Q: How can a nanobody grip a sheet of β-strands where greasy side chains lie among charged and polar ones? That is the problem posed by this site on the F0F1 ATP synthase epsilon subunit from Bdellovibrionales.

Target: MQLSLISPDKLVFNNKAVSSIAVVSTEGCLQVLKGHAPLLTTLGKGALKFYDINKKAFSSYFVEGGYLEVSPQGNVLILAETLKD

Starting nanobody: QVQLVESGGGLVQPGGSLRLSCAASGSVSKINSMGWYRQAPGKQRELVAHIIADVWIKYADSVKGRFTISRDNAKNTVYLQMNSLKPEDTAVYYCNEASISSLLKRLRGRPAYESWGQGTQVTVSS

The predicted pose of the binder on its target:
Amino acid sequence: MQLSLISPDKLVFNNKAVSSIAVVSTEGCLQVLKGHAPLLTTLGKGALKFYDINKKAFSSYFVEGGYLEVSPQGNVLILAETLKD
Amino acid sequence: QVQLVESGGGLVQPGGSLRLSCAASGSVSKINSMGWYRQAPGKQRELVAHIIADVWIKYADSVKGRFTISRDNAKNTVYLQMNSLKPEDTAVYYCNEASISSLLKRLRGRPAYESWGQGTQVTVSS
Repeated sequence: MQLSLISPDKLVFNNKAVSSIAVVSTEGCLQVLKGHAPLLTTLGKGALKFYDINKKAFSSYFVEGGYLEVSPQGNVLILAETLKD
Repeated sequence: QVQLVESGGGLVQPGGSLRLSCAASGSVSKINSMGWYRQAPGKQRELVAHIIADVWIKYADSVKGRFTISRDNAKNTVYLQMNSLKPEDTAVYYCNEASISSLLKRLRGRPAYESWGQGTQVTVSS
């Protein structure tokens, strides 16, 4: 599955190959894996963690507000209002 | 300040095709959202398609498989190829441009500043 991360001032990365995504939505903790149903939700305050397939390692950001969408094709977009490394 | 000018509307029979163009004047950040909305008489303006940062494309369910959005950053122009047109597609089509911050406000139902074109009429009638 591929993840794209966008902040108000830049495209942080595009179509990064990931195997898992964990984030805090306004409805609680959320994990997205391959085969996840289409989803639209708003993000709260918390960690964005994902497993980077190419690096074979987890990466982490801190997100404060935003939006997450899982497409019918299983790709994921995150728009972050505030994004910290 | 971004100014948006739509073109390509017109009258077409059901099953026909049209290609809308939206030229942006000035420098538009490639990170921003650009897209198309439409408004039929007596109805609210609705999203047709948008493209965010050239990496994310979304279509309204009613147009999937029939409409294709594309963006030419060298010309600061977004296109909407409309195929298999139906009478239900009759509306004024508006081009839109929004920063990521404005888009996030809109997605949460909050007021936001966005750039809009004047609109182009599409009429699908036999």

A: It has to cover the nonpolar surface while accommodating the charges, which are costly to take out of water. All structures and binding effects here come from prediction, with nothing measured in a laboratory. Nanobody numbering is sequential along the chain, and every mutation is made in the binder.

Q: The first round is L103S, in CDR3. What happens?

A: It ranks lower than the start. L103 rests against target L79, whereas the serine variant cannot be placed reliably on the target. A small hydroxyl side chain is probably a poor substitute for leucine against a hydrocarbon partner. The starting design stays.

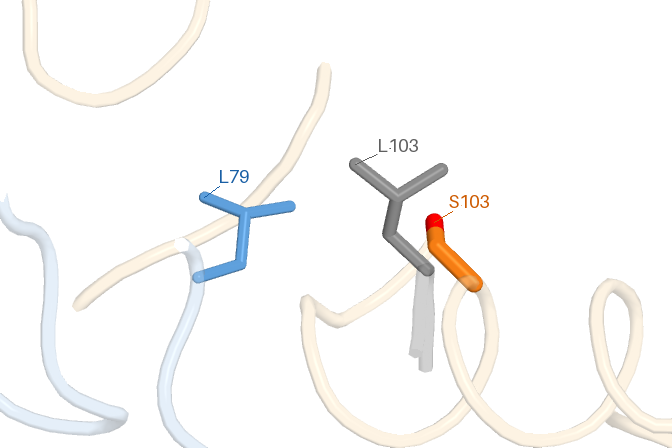
L103S near target L79, with the old side chain gray, the new one orange and target residues blue. Each close-up shows one of several predicted models, with close polar atoms joined by dashes; the text counts only contacts that most of the models share.

Q: What about K58E, in CDR2?

A: Computed binding goes up, making this the best design so far. A salt bridge to target E69 gives way to two negative charges close together, which would normally be unfavorable. Binder A53 gains contact with target I6, but the contacts do not clearly explain the improvement.

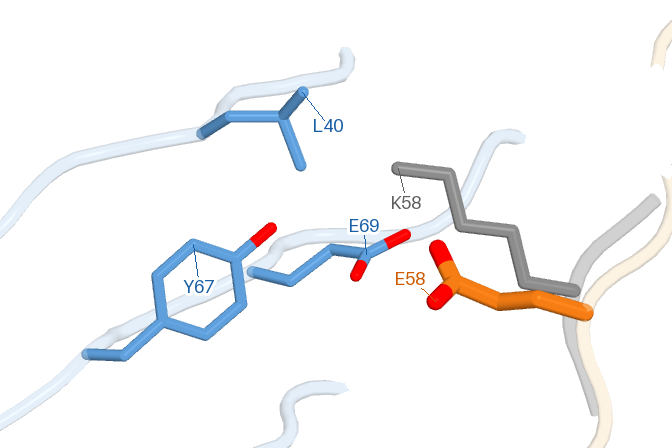
K58E with target L40, Y67 and E69.

Q: How do V55L in CDR2 and L103M in CDR3 fare together?

A: Predicted affinity falls sharply, and both are dropped. L55 keeps valine's contacts with target L11 and N14 and also reaches I6, while binder A53 loses I6. M103 only grazes target L79, which leucine packs against. Both replacements are hydrophobic, so shape may be the trouble, though neither can be blamed separately.

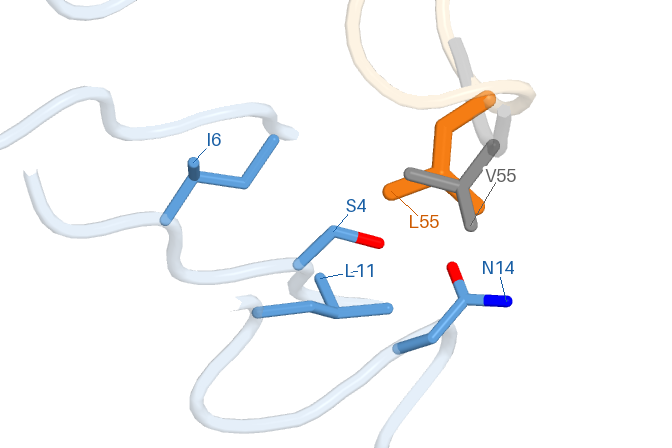
V55L with target S4, I6, L11 and N14.

Q: And V55T, W56F, I100P and R108K?

A: The variant scores far below the best design so far and is discarded. No dependable pose emerges. Beforehand, V55 meets target L11 and N14, W56 spans E69, S71, N75, V76 and L77, I100 covers I6, S7 and P8, and R108 brushes the area around E81. Added polarity, a smaller ring or proline's backbone constraint could each be disruptive.

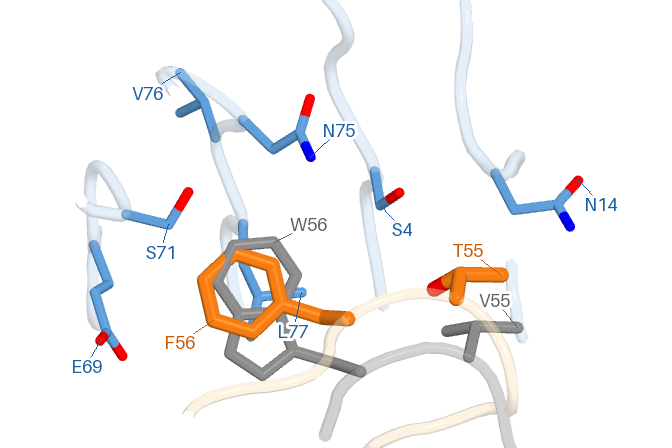
W56F and V55T with target S4, N14, E69, S71, N75, V76 and L77.

Q: What does L104I do in CDR3?

A: It ranks about level, so leucine stays. Isoleucine retains target G66, L79 and E81 and trades Y67 for A80. Elsewhere, binder I31 picks up target L11, and binder R108 settles against target T42. This spot appears to accept either branching pattern in a hydrocarbon of this size.

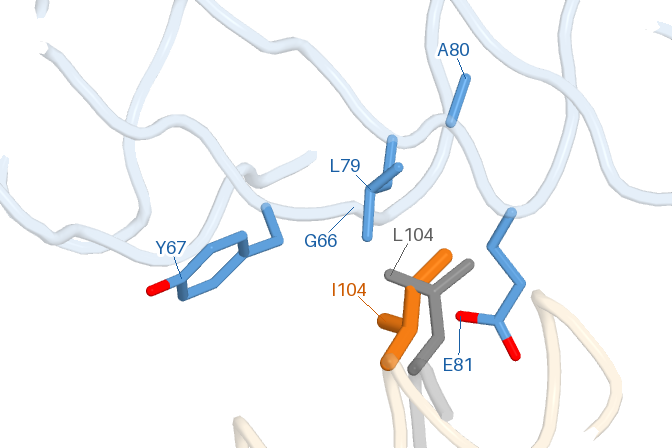
L104I with target G66, Y67, L79, A80 and E81.

Q: What follows from I31Y, in CDR1?

A: Computed binding goes down steeply, and isoleucine is kept. I31 lies against target K10, and tyrosine extends that to D9 and L11. Meanwhile, target L79 loses binder L103 and gains binder I100. The larger ring may shift how CDR3 sits, so a wider local footprint need not mean a better interface.

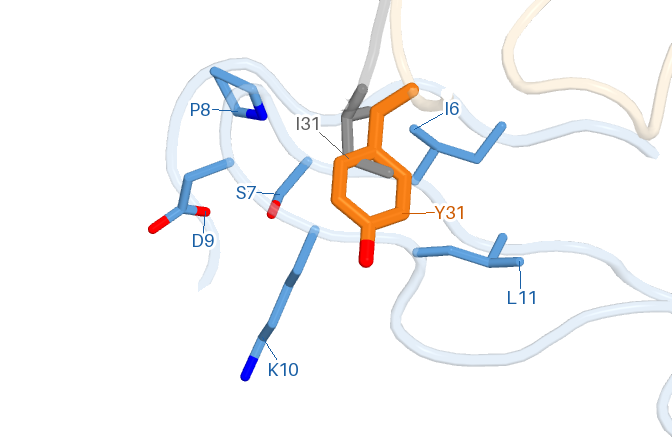
I31Y with target I6, S7, P8, D9, K10 and L11.

Q: How about I52V in CDR2 with L107K in CDR3?

A: This pair ranks much lower and is set aside. I52 lightly touches target I6, L77 and L79, and L107 leans on target Y67, but the variant's placement is too uncertain to read. Shortening one nonpolar side chain or putting a charge beside an aromatic ring could be responsible.

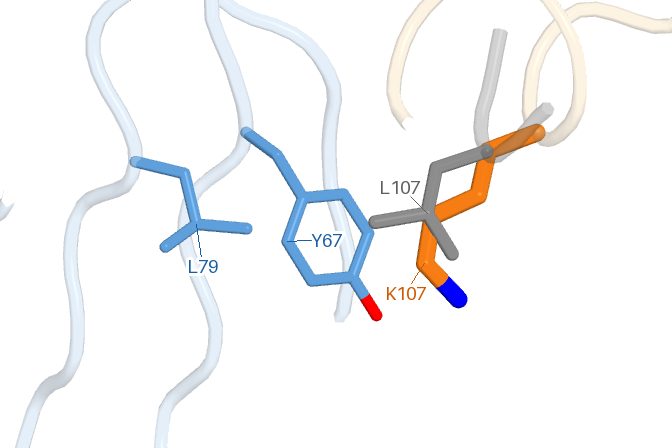
L107K with target Y67 and L79.

Q: The next round combines D54G in CDR2 and R108K in CDR3. What is the outcome?

A: The pair is predicted to boost binding, and both mutations are carried forward. Arginine only skims target T42, G65, G66 and E81, whereas lysine packs against T42 and G66 and forms a salt bridge with E81. Its slimmer tip may fit better. Position 54 has no consistent target contact either way, but glycine could relax the loop, so the credit cannot be assigned.

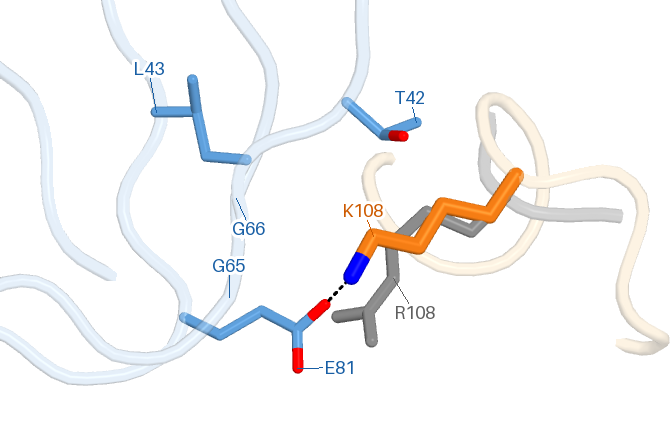
R108K with target T42, L43, G65, G66 and E81.

Q: What comes of I31T, I100K, L103V and L104I?

A: Predicted affinity drops a long way, and none is kept. The original residues cover target D9 and K10, the stretch from I6 to P8, and the patch around L79. The variant yields no trustworthy pose. L104I alone is neutral in an earlier background, which casts suspicion on the added polarity, charge or shortening at the other positions.

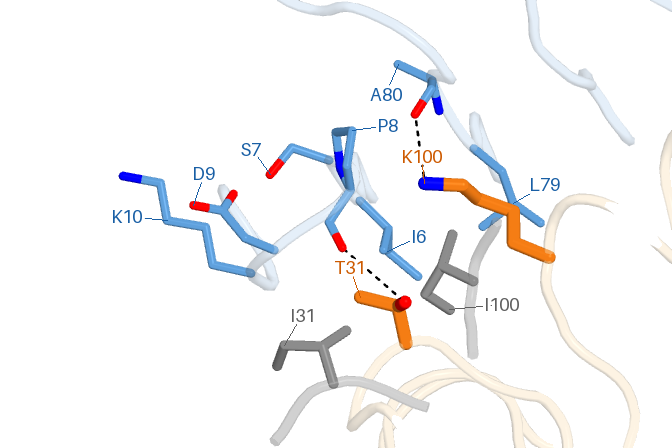
I31T and I100K with target I6, S7, P8, D9, K10, L79 and A80.

Q: And L104K by itself?

A: It scores far below the best design so far and is rejected. Leucine packs against target G66, Y67, L79 and E81, while lysine merely grazes G66 and E81. Binder I100 also loses target S7 and P8, and binder L103 loses target L79. Despite the nearby glutamate, this position seems to need nonpolar packing that supports its CDR3 neighbors.

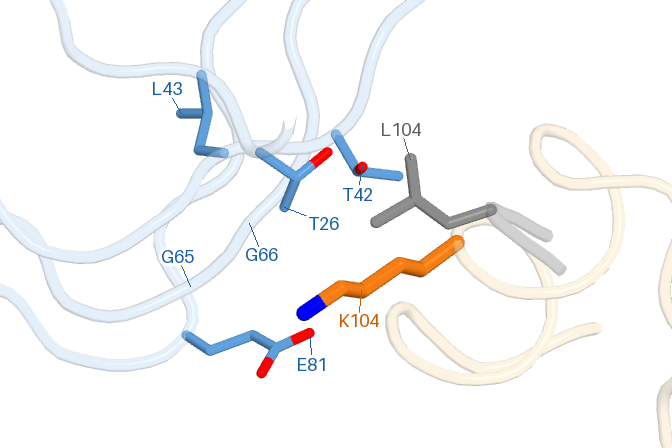
L104K, with the old binder laid onto the new pose, near target T42, G65, G66 and E81.

Q: What happens with S33V, E58K, S102D and L104I?

A: This combination ranks higher and becomes the best design so far. Restoring K58 removes the like charge beside target E69, though lysine now makes only slight contact. I104 holds target G66, L79 and E81 but gives up Y67. Positions 33 and 102 have no lasting target contact before or after and might influence loop shape. No single cause stands out, especially as the opposite swap at 58 also scores higher in an earlier round.

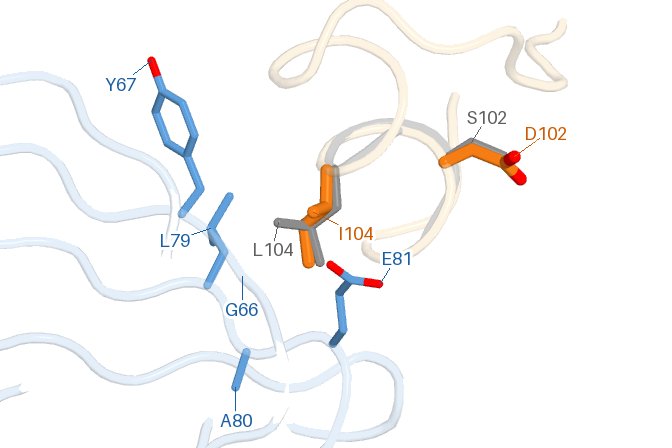
L104I and S102D with target G66, Y67, L79, A80 and E81.

Q: How does CDR3 take I100V, L103V, I104V and R110A?

A: They are predicted to diminish binding greatly and are not adopted. V100 keeps target P8 and gains L79 but loses I6 and S7. V103 scarcely reaches target L79, V104 keeps isoleucine's partners, and A110 loses arginine's faint touch on target E81. Every side chain shrinks, so together they probably leave the interface underfilled.

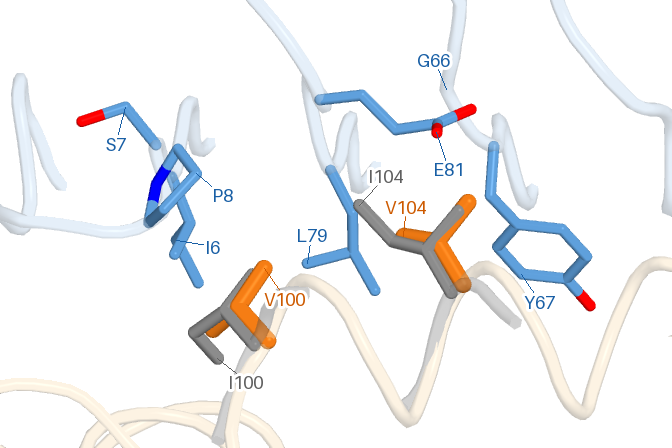
I104V and I100V with target I6, S7, P8, G66, Y67, L79 and E81.

Q: What about V28I, G54D, D102S and I104L?

A: Computed binding goes down, so the best design so far stands. L104 regains target Y67, while binder A53 loses target I6. Positions 28, 54 and 102 make no stable target contact in either form. Three of these mutations undo adopted ones, and an indirect effect on the loops is plausible, but the contacts leave the cause open.

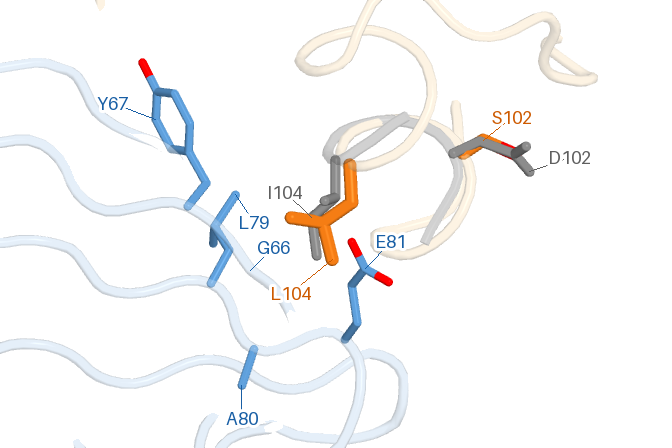
I104L and D102S with target G66, Y67, L79, A80 and E81.

Q: And I31L, V55G, K58E and S101T?

A: The set ranks lower and is left behind. G55 gives up valine's packing on target L11 and N14, although L31 adds L11 to its contacts and binder G54 gains a backbone hydrogen bond to N14. E58 again sits near target E69, and T101, like serine, just brushes target P8. Binder A53 loses target I6, and binder I100 loses target S7. The lost packing may outweigh the gains.

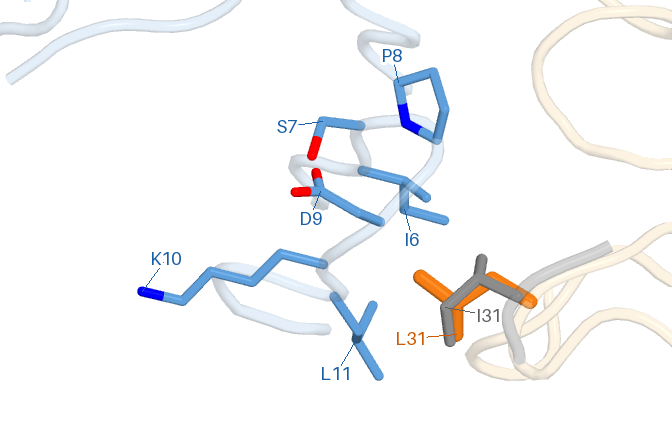
I31L with target I6, S7, P8, D9, K10 and L11.

Q: What do I31K and L107R do?

A: Predicted affinity falls markedly, and both are dropped. K31 stays against target K10 but exchanges D9 for L11, R107 still lies on target Y67, and binder I100 loses target S7. Similar contacts can conceal different chemistry: both mutations put charge where hydrocarbon packs, one beside a target lysine. Either could account for the loss.

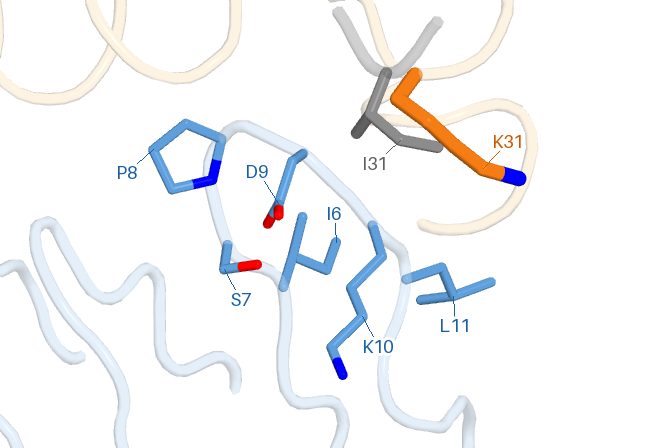
I31K with target I6, S7, P8, D9, K10 and L11.

Q: What does K30N do in CDR1?

A: Computed binding is essentially unchanged, and K30 stays. Neither residue makes sustained contact with the target, which probably explains why removing the charge matters so little.

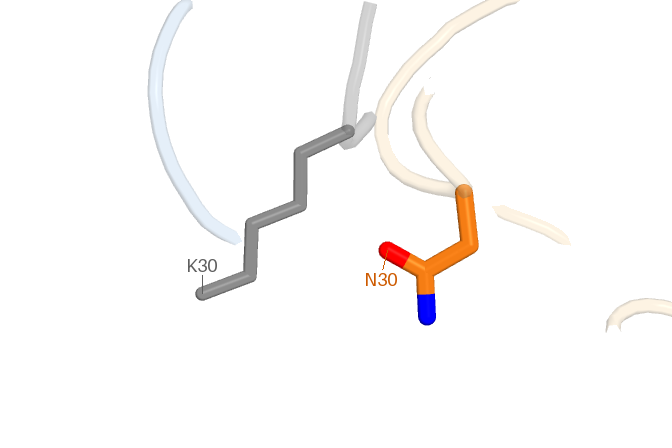
K30N, with the old binder laid onto the new pose and no target residue near enough to draw.

Q: Which design is best overall?

A: The one from round eleven, which ranks far above the start and has a confidently predicted interface. It carries S33V, D54G, S102D, L104I and R108K, with position 58 back at lysine.

Final nanobody: QVQLVESGGGLVQPGGSLRLSCAASGSVSKINVMGWYRQAPGKQRELVAHIIAGVWIKYADSVKGRFTISRDNAKNTVYLQMNSLKPEDTAVYYCNEASISDLIKRLKGRPAYESWGQGTQVTVSS

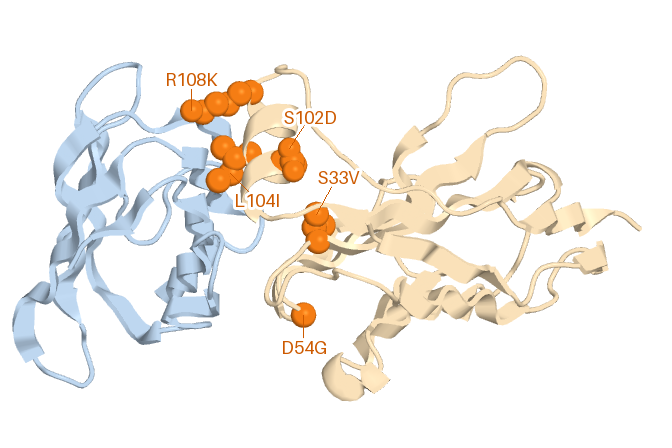
The final complex, with the target pale blue, the binder pale orange and side chains that differ from the start as orange spheres.

Q: So what does this target want from a binder?

A: The predictions favor nonpolar coverage by CDR3: I100 over target I6 to P8, L103 on target L79, leucine or isoleucine at 104 between target G66, L79 and E81, and L107 on target Y67. Beside these, K108 pairs with target E81. The other loops supply I31 against target D9 and K10, A53 on target I6, V55 on target L11 and N14, and the broad ring of W56 across target E69, S71 and N75 to L77. Neither charge at binder position 58 is consistently preferred.

The clearest things to avoid, each seen as a single mutation, are serine at binder position 103, lysine at 104 and tyrosine at 31. Combined mutations also argue, less directly, against shrinking several packing residues at once or placing charges at 31, 100 or 107.